Side-chain chemistry at a nanobody interface with an MliC family protein

This site on an MliC family protein from Altererythrobacter posed a problem of mixed chemistry. Its strands and loops placed tyrosine, valine and leucine among acidic and basic residues, so a binder had to cover nonpolar surface while accommodating charges of both signs.

Target sequence: MKIVNLFALGVAASLASGCATTDGPGQVSYYDCGTFVLRVTNTGPETIALRREGRLLAELRQVPAASGARYEGEGYTFHSRGIEATYTGLTREAPHQCRRVDHLR

Starting nanobody (VHH): EVQLVESGGGTVQPGGSLRLSCEVSGTGFSIRFMGWDRQAPGKQRELVATIFDDGSIIYADSVKGRFAISRDKDKNTVYLEMNNLKPEDTAVYYCDVLVRRYSSGRIVASWGQGTQVTVSS

In silico complex, binder last:
């Protein structure tokens, strides 16, 4: 059984491949935005689900960007480059600077 | 160093119950929240339940009313009581925790190795 987690290569095109399977949280990342934490789950090749402090906000779809990965939907935006990201909630909310949380073993 | 030990998985018939537990050990951090995710083969990882440091709780809609999350603060242990189990609850269940390290002030995440829950019809 060669599992790869994949599946859906939304933000990352991982496949298939390797030795491993998905055996853990490869589809979930957390971002520390200062006063709150975002949970970002890859839900498809070009889609993410965004939760803020446990509350599901929206599913966002990837849009063209000059760098990094940018997602938009339902008035929300999420744009990551490396470990940094900018999150904007509903249209009157100011952008938040966020940093990806490291996964300890 | 954060370490997680999960237990309680197994195989049950539909309508049955299981209780998962996850003990978080280690020093040098405070726990921001603890919870459970699950993933079935070929499916996306799904949040099941989270309990936050202030005691607030979130459940996925698919388990609300059937599952209950709780925490023993003295032992840094989170439990998931799963009742009225259905075949669609079959998955590997992962304990997860976010902590803030005292030394750096940064938030970090850790997940367990997972425990299999199988609801066979």

All structures and outcomes here were computed, and none was measured in an experiment. Residues were numbered sequentially along each chain, without an antibody numbering scheme. Mutations always refer to the binder, and each design was built on and compared with the baseline, the best design up to that point.

In the starting model, the binder's CDR3 ran along the target loop from Val101 to Leu104, while binder Phe33, Leu98 and Trp111 gathered around target Tyr30. Binder Asp37 and Asp96 formed salt bridges with target Arg39, and binder Arg32 formed one with target Glu53.

1. With p.Arg106Trp/p.Ala109Asn, predicted binding deteriorated sharply. In CDR3, Arg106 had sat near the like charge of target Arg99, and Ala109 had made backbone hydrogen bonds with target Asp102 and Leu104. No reliable complex emerged, so neither replacement could be blamed individually.

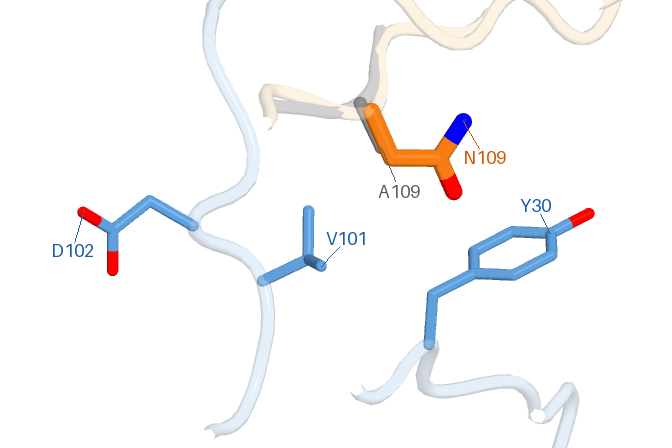
The p.Ala109Asn mutation, overlaid on the earlier pose near target Tyr30, Val101 and Asp102, with the old side chain gray, the new one orange and target residues blue. These views use one predicted model apiece and draw its polar contacts as dashes; the description keeps to bonds found in a majority of the models.

2. The pair p.Asp96Asn/p.Leu98Phe rendered the binder far less potent in the prediction. Asp96 had hydrogen-bonded to target Tyr30 as well as pairing with Arg39, and Leu98 had rested against the same tyrosine. The new pose was uncertain, but lost charge or added bulk could have disturbed this part of CDR3.

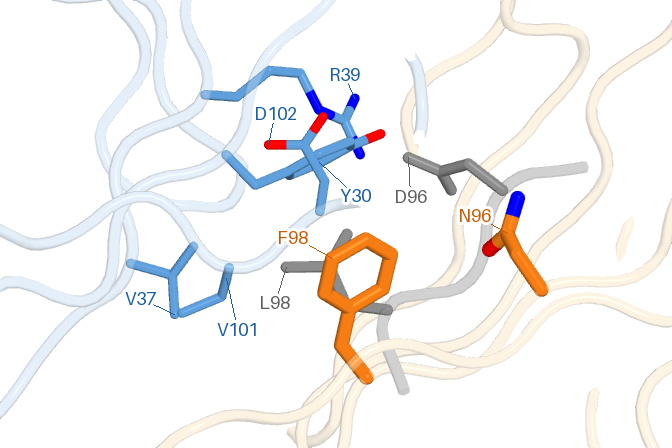
The p.Asp96Asn/p.Leu98Phe mutations near target Tyr30, Val37 and Arg39.

3. In this binder, p.Phe33Val/p.Leu98Lys greatly reduced modelled binding. Both original side chains, from CDR1 and CDR3, had covered target Tyr30. Shrinking one and charging the other plausibly spoiled that nonpolar cover, although no dependable pose was available to confirm it.

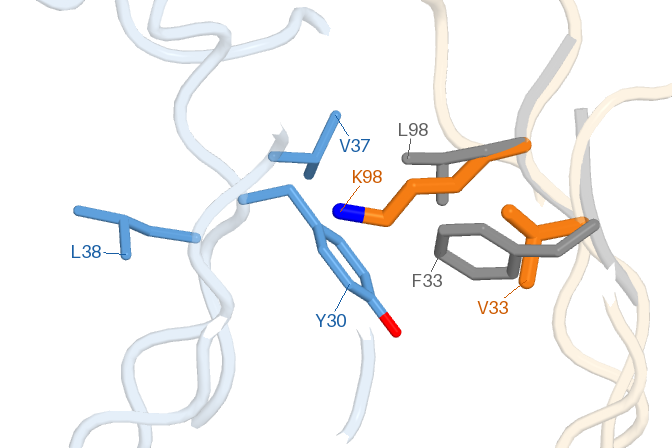
The p.Phe33Val/p.Leu98Lys mutations, overlaid on the earlier pose near target Tyr30, Val37 and Leu38.

4. Given p.Ile58Gln/p.Ala109Leu, the nanobody was expected to bind much worse. Ile58 in CDR2 had lain against target Gly54, and the complex could no longer be placed with confidence. Leucine retains the backbone groups that Ala109 had used, so any harm at 109 probably came from side-chain size.

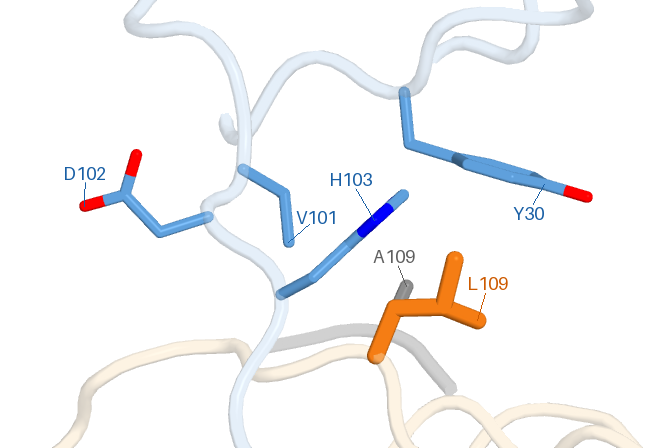
The p.Ala109Leu mutation near target Tyr30, Val101, Asp102 and His103.

5. The computed effect of p.Phe33Asp/p.Ala109Glu was a large drop in target engagement. One carboxylate replaced the ring beside target Tyr30, and another arrived where the backbone had paired with target Asp102. Burying charge is costly, which offered a possible explanation in the absence of a trustworthy pose.

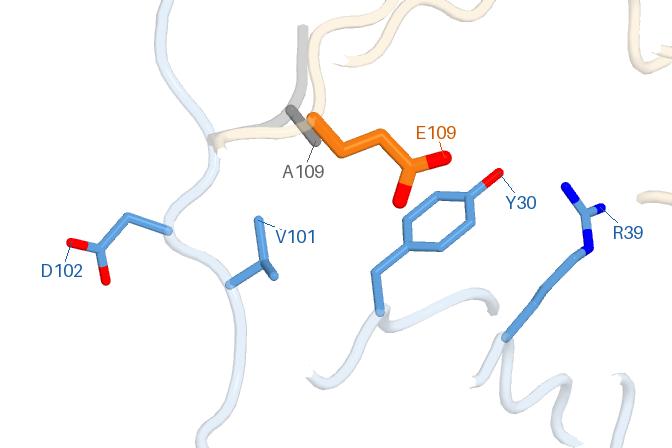
The p.Ala109Glu mutation, overlaid on the earlier pose near target Tyr30, Arg39 and Asp102.

6. With p.Ile107Val/p.Ala109Pro, predicted binding fell steeply. Ile107 in CDR3 had touched target Asp32 and Val101, and valine is one carbon smaller. Proline lacks a backbone NH and may have broken the pairing at 109, though the model settled on no clear arrangement.

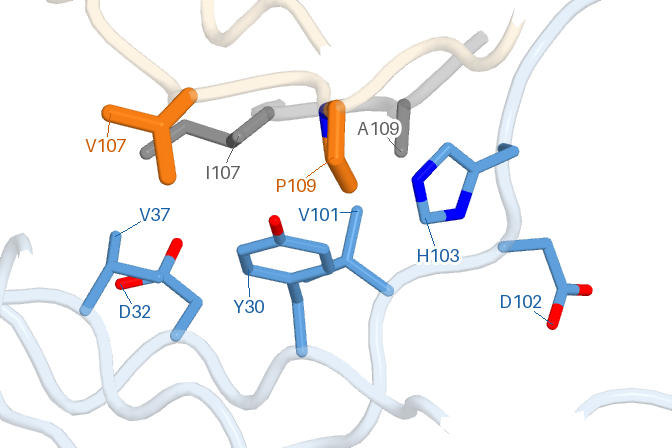
The p.Ile107Val/p.Ala109Pro mutations near target Asp32, Val101 and Asp102.

7. The combination p.Val108Ala/p.Ala109Asp made the binder much less potent in the calculation. It trimmed the CDR3 side chain lying on target Leu104 and introduced an acid near target Asp102. With no credible pose, the two effects could not be separated.

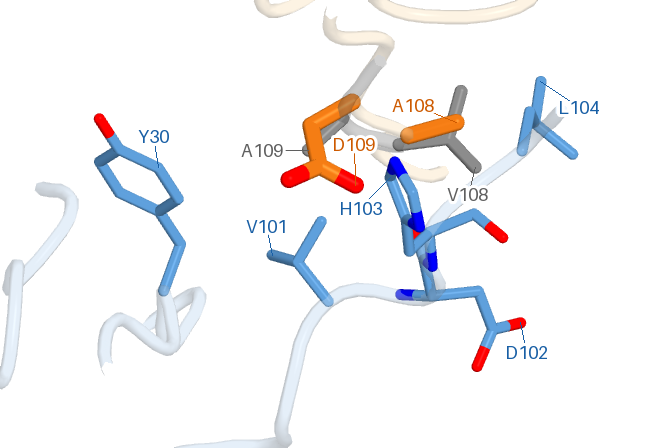
The p.Val108Ala/p.Ala109Asp mutations, overlaid on the earlier pose near target Asp102, His103 and Leu104.

8. Introducing p.Arg106Tyr/p.Ile107Met boosted predicted binding, and this design became the baseline. Tyr106 settled against target Arg99, replacing a likely repulsion with a ring suited to an arginine neighbor. Flexible Met107 kept the contacts with target Asp32 and Val101 and also reached Val37. Elsewhere, binder Arg100 gained a salt bridge to target Asp32, Leu98 met target Val101, and Ala109 met target Tyr30. Either mutation, or both, could have driven the gain.

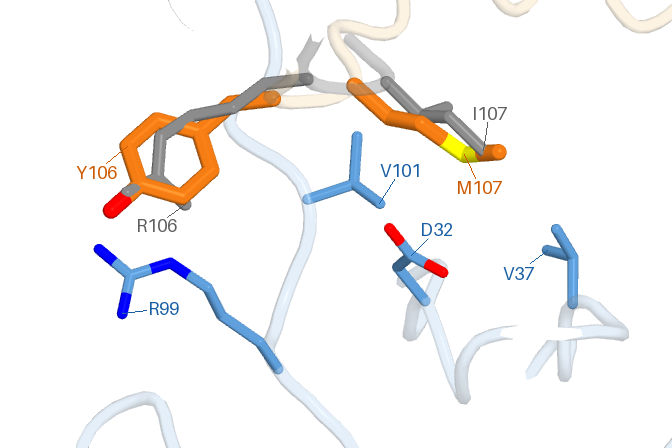
The p.Arg106Tyr/p.Ile107Met mutations near target Asp32, Val37, Arg99 and Val101.

9. Given p.Phe52Gln/p.Ser110Ala, the nanobody was expected to bind about as well as the baseline, which was retained. In CDR2, Gln52 traded phenylalanine's packing against target Glu53 for a hydrogen bond to that residue's backbone, perhaps an even exchange. Position 110 only grazed target His103 and Leu104 with either side chain.

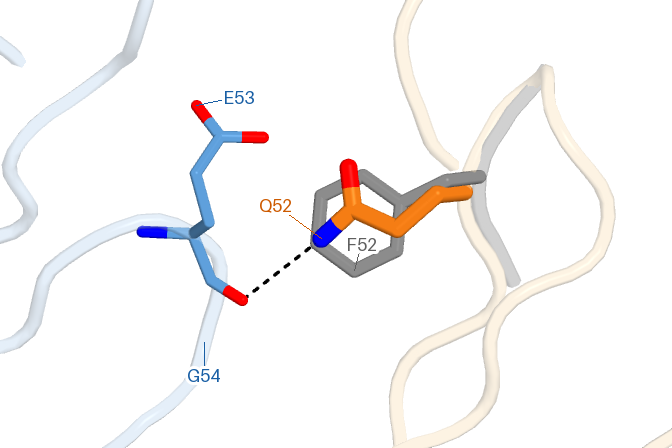
The p.Phe52Gln mutation near target Glu53 and Gly54.

10. Computed engagement was reduced by p.Arg100Gly/p.Tyr106Asp. The salt bridge to target Asp32 and the packing against target Arg99 both disappeared, and neither new CDR3 residue held a stable contact. Placing an acid near an arginine did not guarantee a salt bridge.

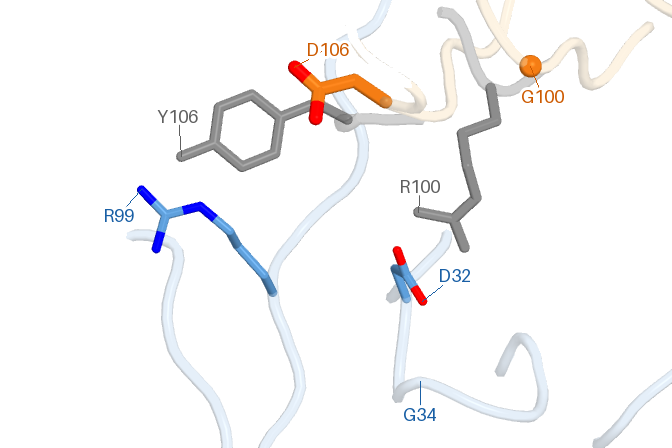
The p.Arg100Gly/p.Tyr106Asp mutations near target Asp32, Gly34 and Arg99.

11. With p.Ile58Tyr/p.Ala109His, predicted binding deteriorated severely, and no convincing complex formed. Rings replaced the isoleucine on target Gly54 and the alanine that touched target Tyr30 while pairing with the loop backbone. Crowding at 109 would fit the earlier designs, but position 58 could also have contributed.

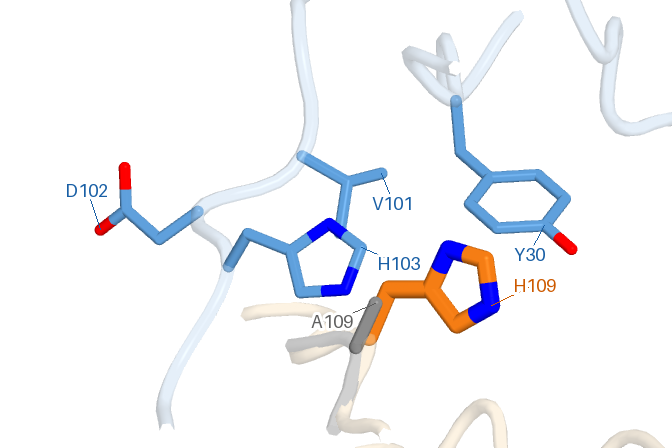
The p.Ala109His mutation, overlaid on the earlier pose near target Tyr30, Asp102 and His103.

12. The pair p.Tyr106Ala/p.Val108Leu left modelled potency about the same, and the baseline stood. Ala106 lost touch with target Arg99, and the bridge from binder Arg100 to target Asp32 vanished, while Leu108 kept target Leu104 and added Asp102. Either the added contact compensated, or the lost ones had mattered little.

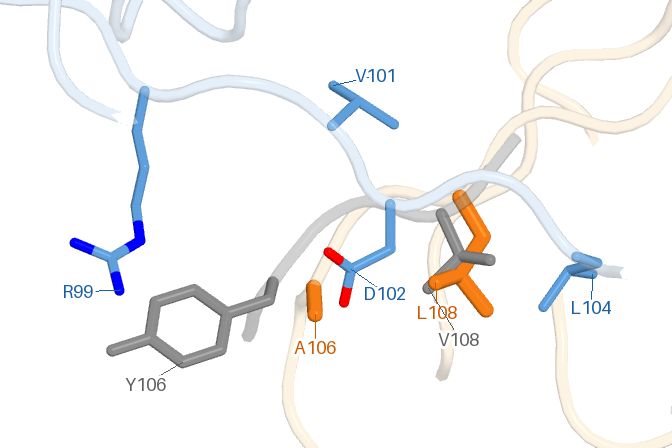
The p.Tyr106Ala/p.Val108Leu mutations near target Arg99, Asp102 and Leu104.

13. In this binder, p.Phe33Leu/p.Val108Ala improved predicted binding and was carried forward as the new baseline. The smaller side chains still touched target Tyr30 and Leu104, respectively, and binder Met107 gained a backbone hydrogen bond with target Asp102. Less bulk may have let the two backbones pair more closely. The result also pointed to Asp109 as the likelier problem in design 7.

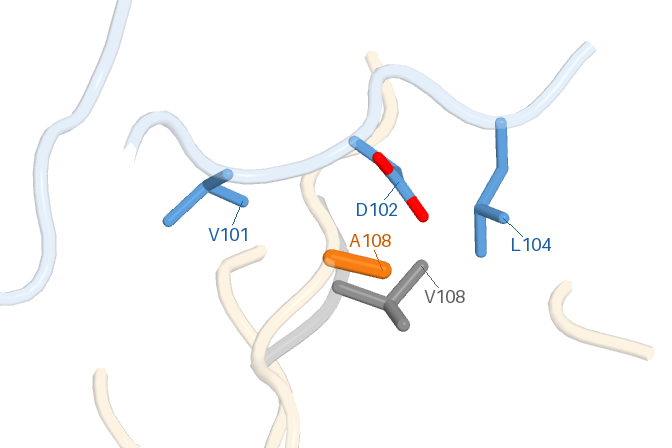
The p.Val108Ala mutation near target Val101, Asp102 and Leu104.

14. Given p.Ala108Val/p.Ala109Asp, the nanobody was expected to bind far worse. Val108 still touched target Leu104, and Asp109 kept alanine's contacts while adding packing and a hydrogen bond to target His103. However, the pose shifted, and the framework lost hydrogen bonds from Gln44 to target Thr43 and Arg45 to target Gln27, along with Trp111's contact with target Pro25. Since earlier baselines had carried Val108, aspartate was the stronger suspect.

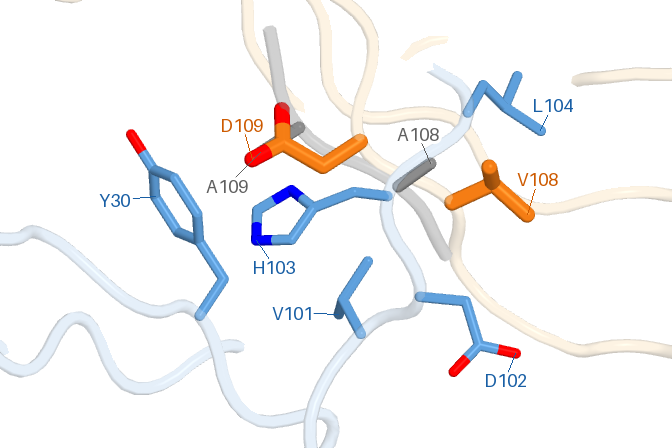
The p.Ala108Val/p.Ala109Asp mutations near target Tyr30, His103 and Leu104.

15. The computed effect of p.Leu33Ala/p.Asp96Glu was a large loss of engagement. Glu96 kept the hydrogen bond to target Tyr30, packed against it and made a salt bridge to target Arg39 that the baseline's Asp96 no longer had. Yet Ala33 did not reach Tyr30, binder Ala109 lost it too, and binder Leu98 left target Val37 and Val101. The loosened nonpolar cluster apparently outweighed the added ion pair.

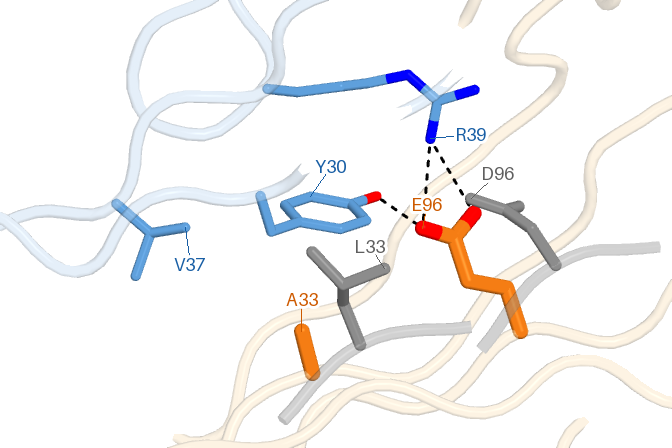
The p.Leu33Ala/p.Asp96Glu mutations near target Tyr30, Val37 and Arg39.

16. With p.Leu33Ile/p.Phe52His, predicted binding weakened. Ile33, branched closer to the backbone than leucine, touched target Val37 instead of Tyr30. His52 kept the packing against target Glu53 and added a hydrogen bond, but binder Arg32 lost its salt bridge there, possibly through competition. Binder Arg45's hydrogen bond to target Gln27 and Leu98's contact with target Val101 also disappeared.

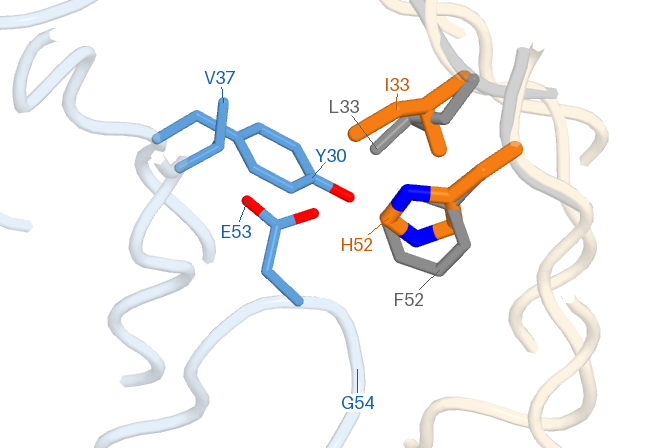
The p.Leu33Ile/p.Phe52His mutations near target Tyr30, Val37 and Glu53.

17. The combination p.Leu33Tyr/p.Ala108Leu rendered the binder far less potent in the prediction. Tyr33 still met target Tyr30, and Leu108 touched target Asp102 as well as Leu104. However, the backbone bond from binder Met107 to target Asp102 was lost, as were Val2's contact with target Leu104 and Arg45's bond to target Gln27. Added bulk may have unseated the binder, although design 12 had tolerated Leu108 in a different setting.

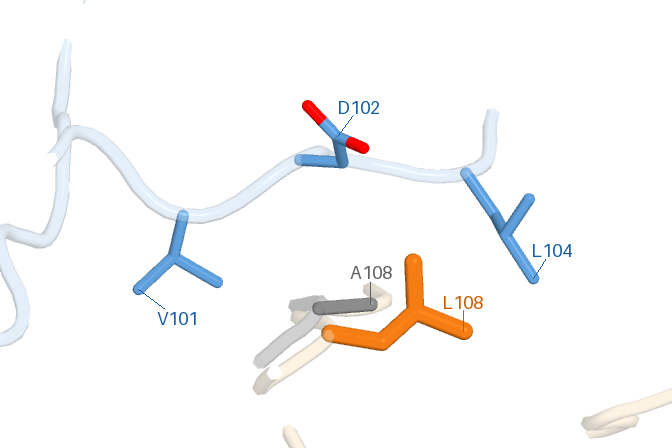
The p.Ala108Leu mutation near target Val101, Asp102 and Leu104.

Design 13 was the best overall, carrying p.Phe33Leu/p.Arg106Tyr/p.Ile107Met/p.Val108Ala. Its interface was modelled with confidence, and it was predicted to bind far better than the starting nanobody.

Final sequence: EVQLVESGGGTVQPGGSLRLSCEVSGTGFSIRLMGWDRQAPGKQRELVATIFDDGSIIYADSVKGRFAISRDKDKNTVYLEMNNLKPEDTAVYYCDVLVRRYSSGYMAASWGQGTQVTVSS

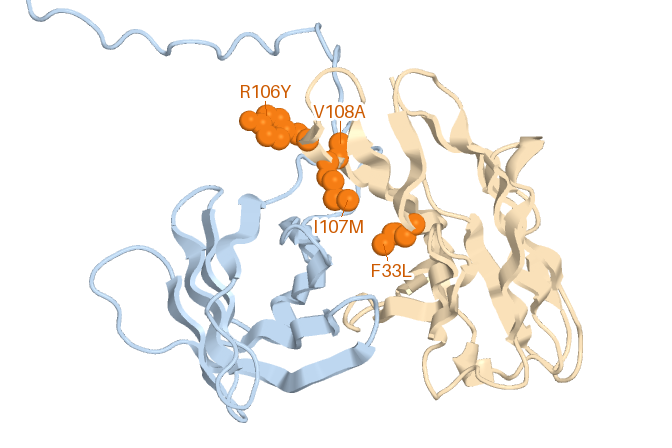
The final complex, with the target pale blue, the binder pale orange and side chains that differ from the start shown as orange spheres.

For this target, the predictions favored close backbone pairing of binder positions 107 and 109 with the target loop at Asp102 and Leu104. Alanine suited 109, and every design that replaced it fared far worse, though always alongside a second mutation. They also favored a compact cluster around target Tyr30, Val37 and Val101, built from binder Leu33, Leu98, Met107 and Trp111, with a small residue at 108 and Asp96 hydrogen-bonding to Tyr30.

Around that core, the favored design paired binder Arg32, Asp37 and Arg100 with target Glu53, Arg39 and Asp32, respectively, and kept the framework contacts of Gln44 and Arg45. It carried a neutral residue at 106, facing target Arg99, while positions 52 and 110 appeared to allow some variation. The predictions argued against bulk, charge or proline at 109, against stripping or charging the nonpolar cover on target Tyr30, and against adding a local contact at the expense of the wider fit.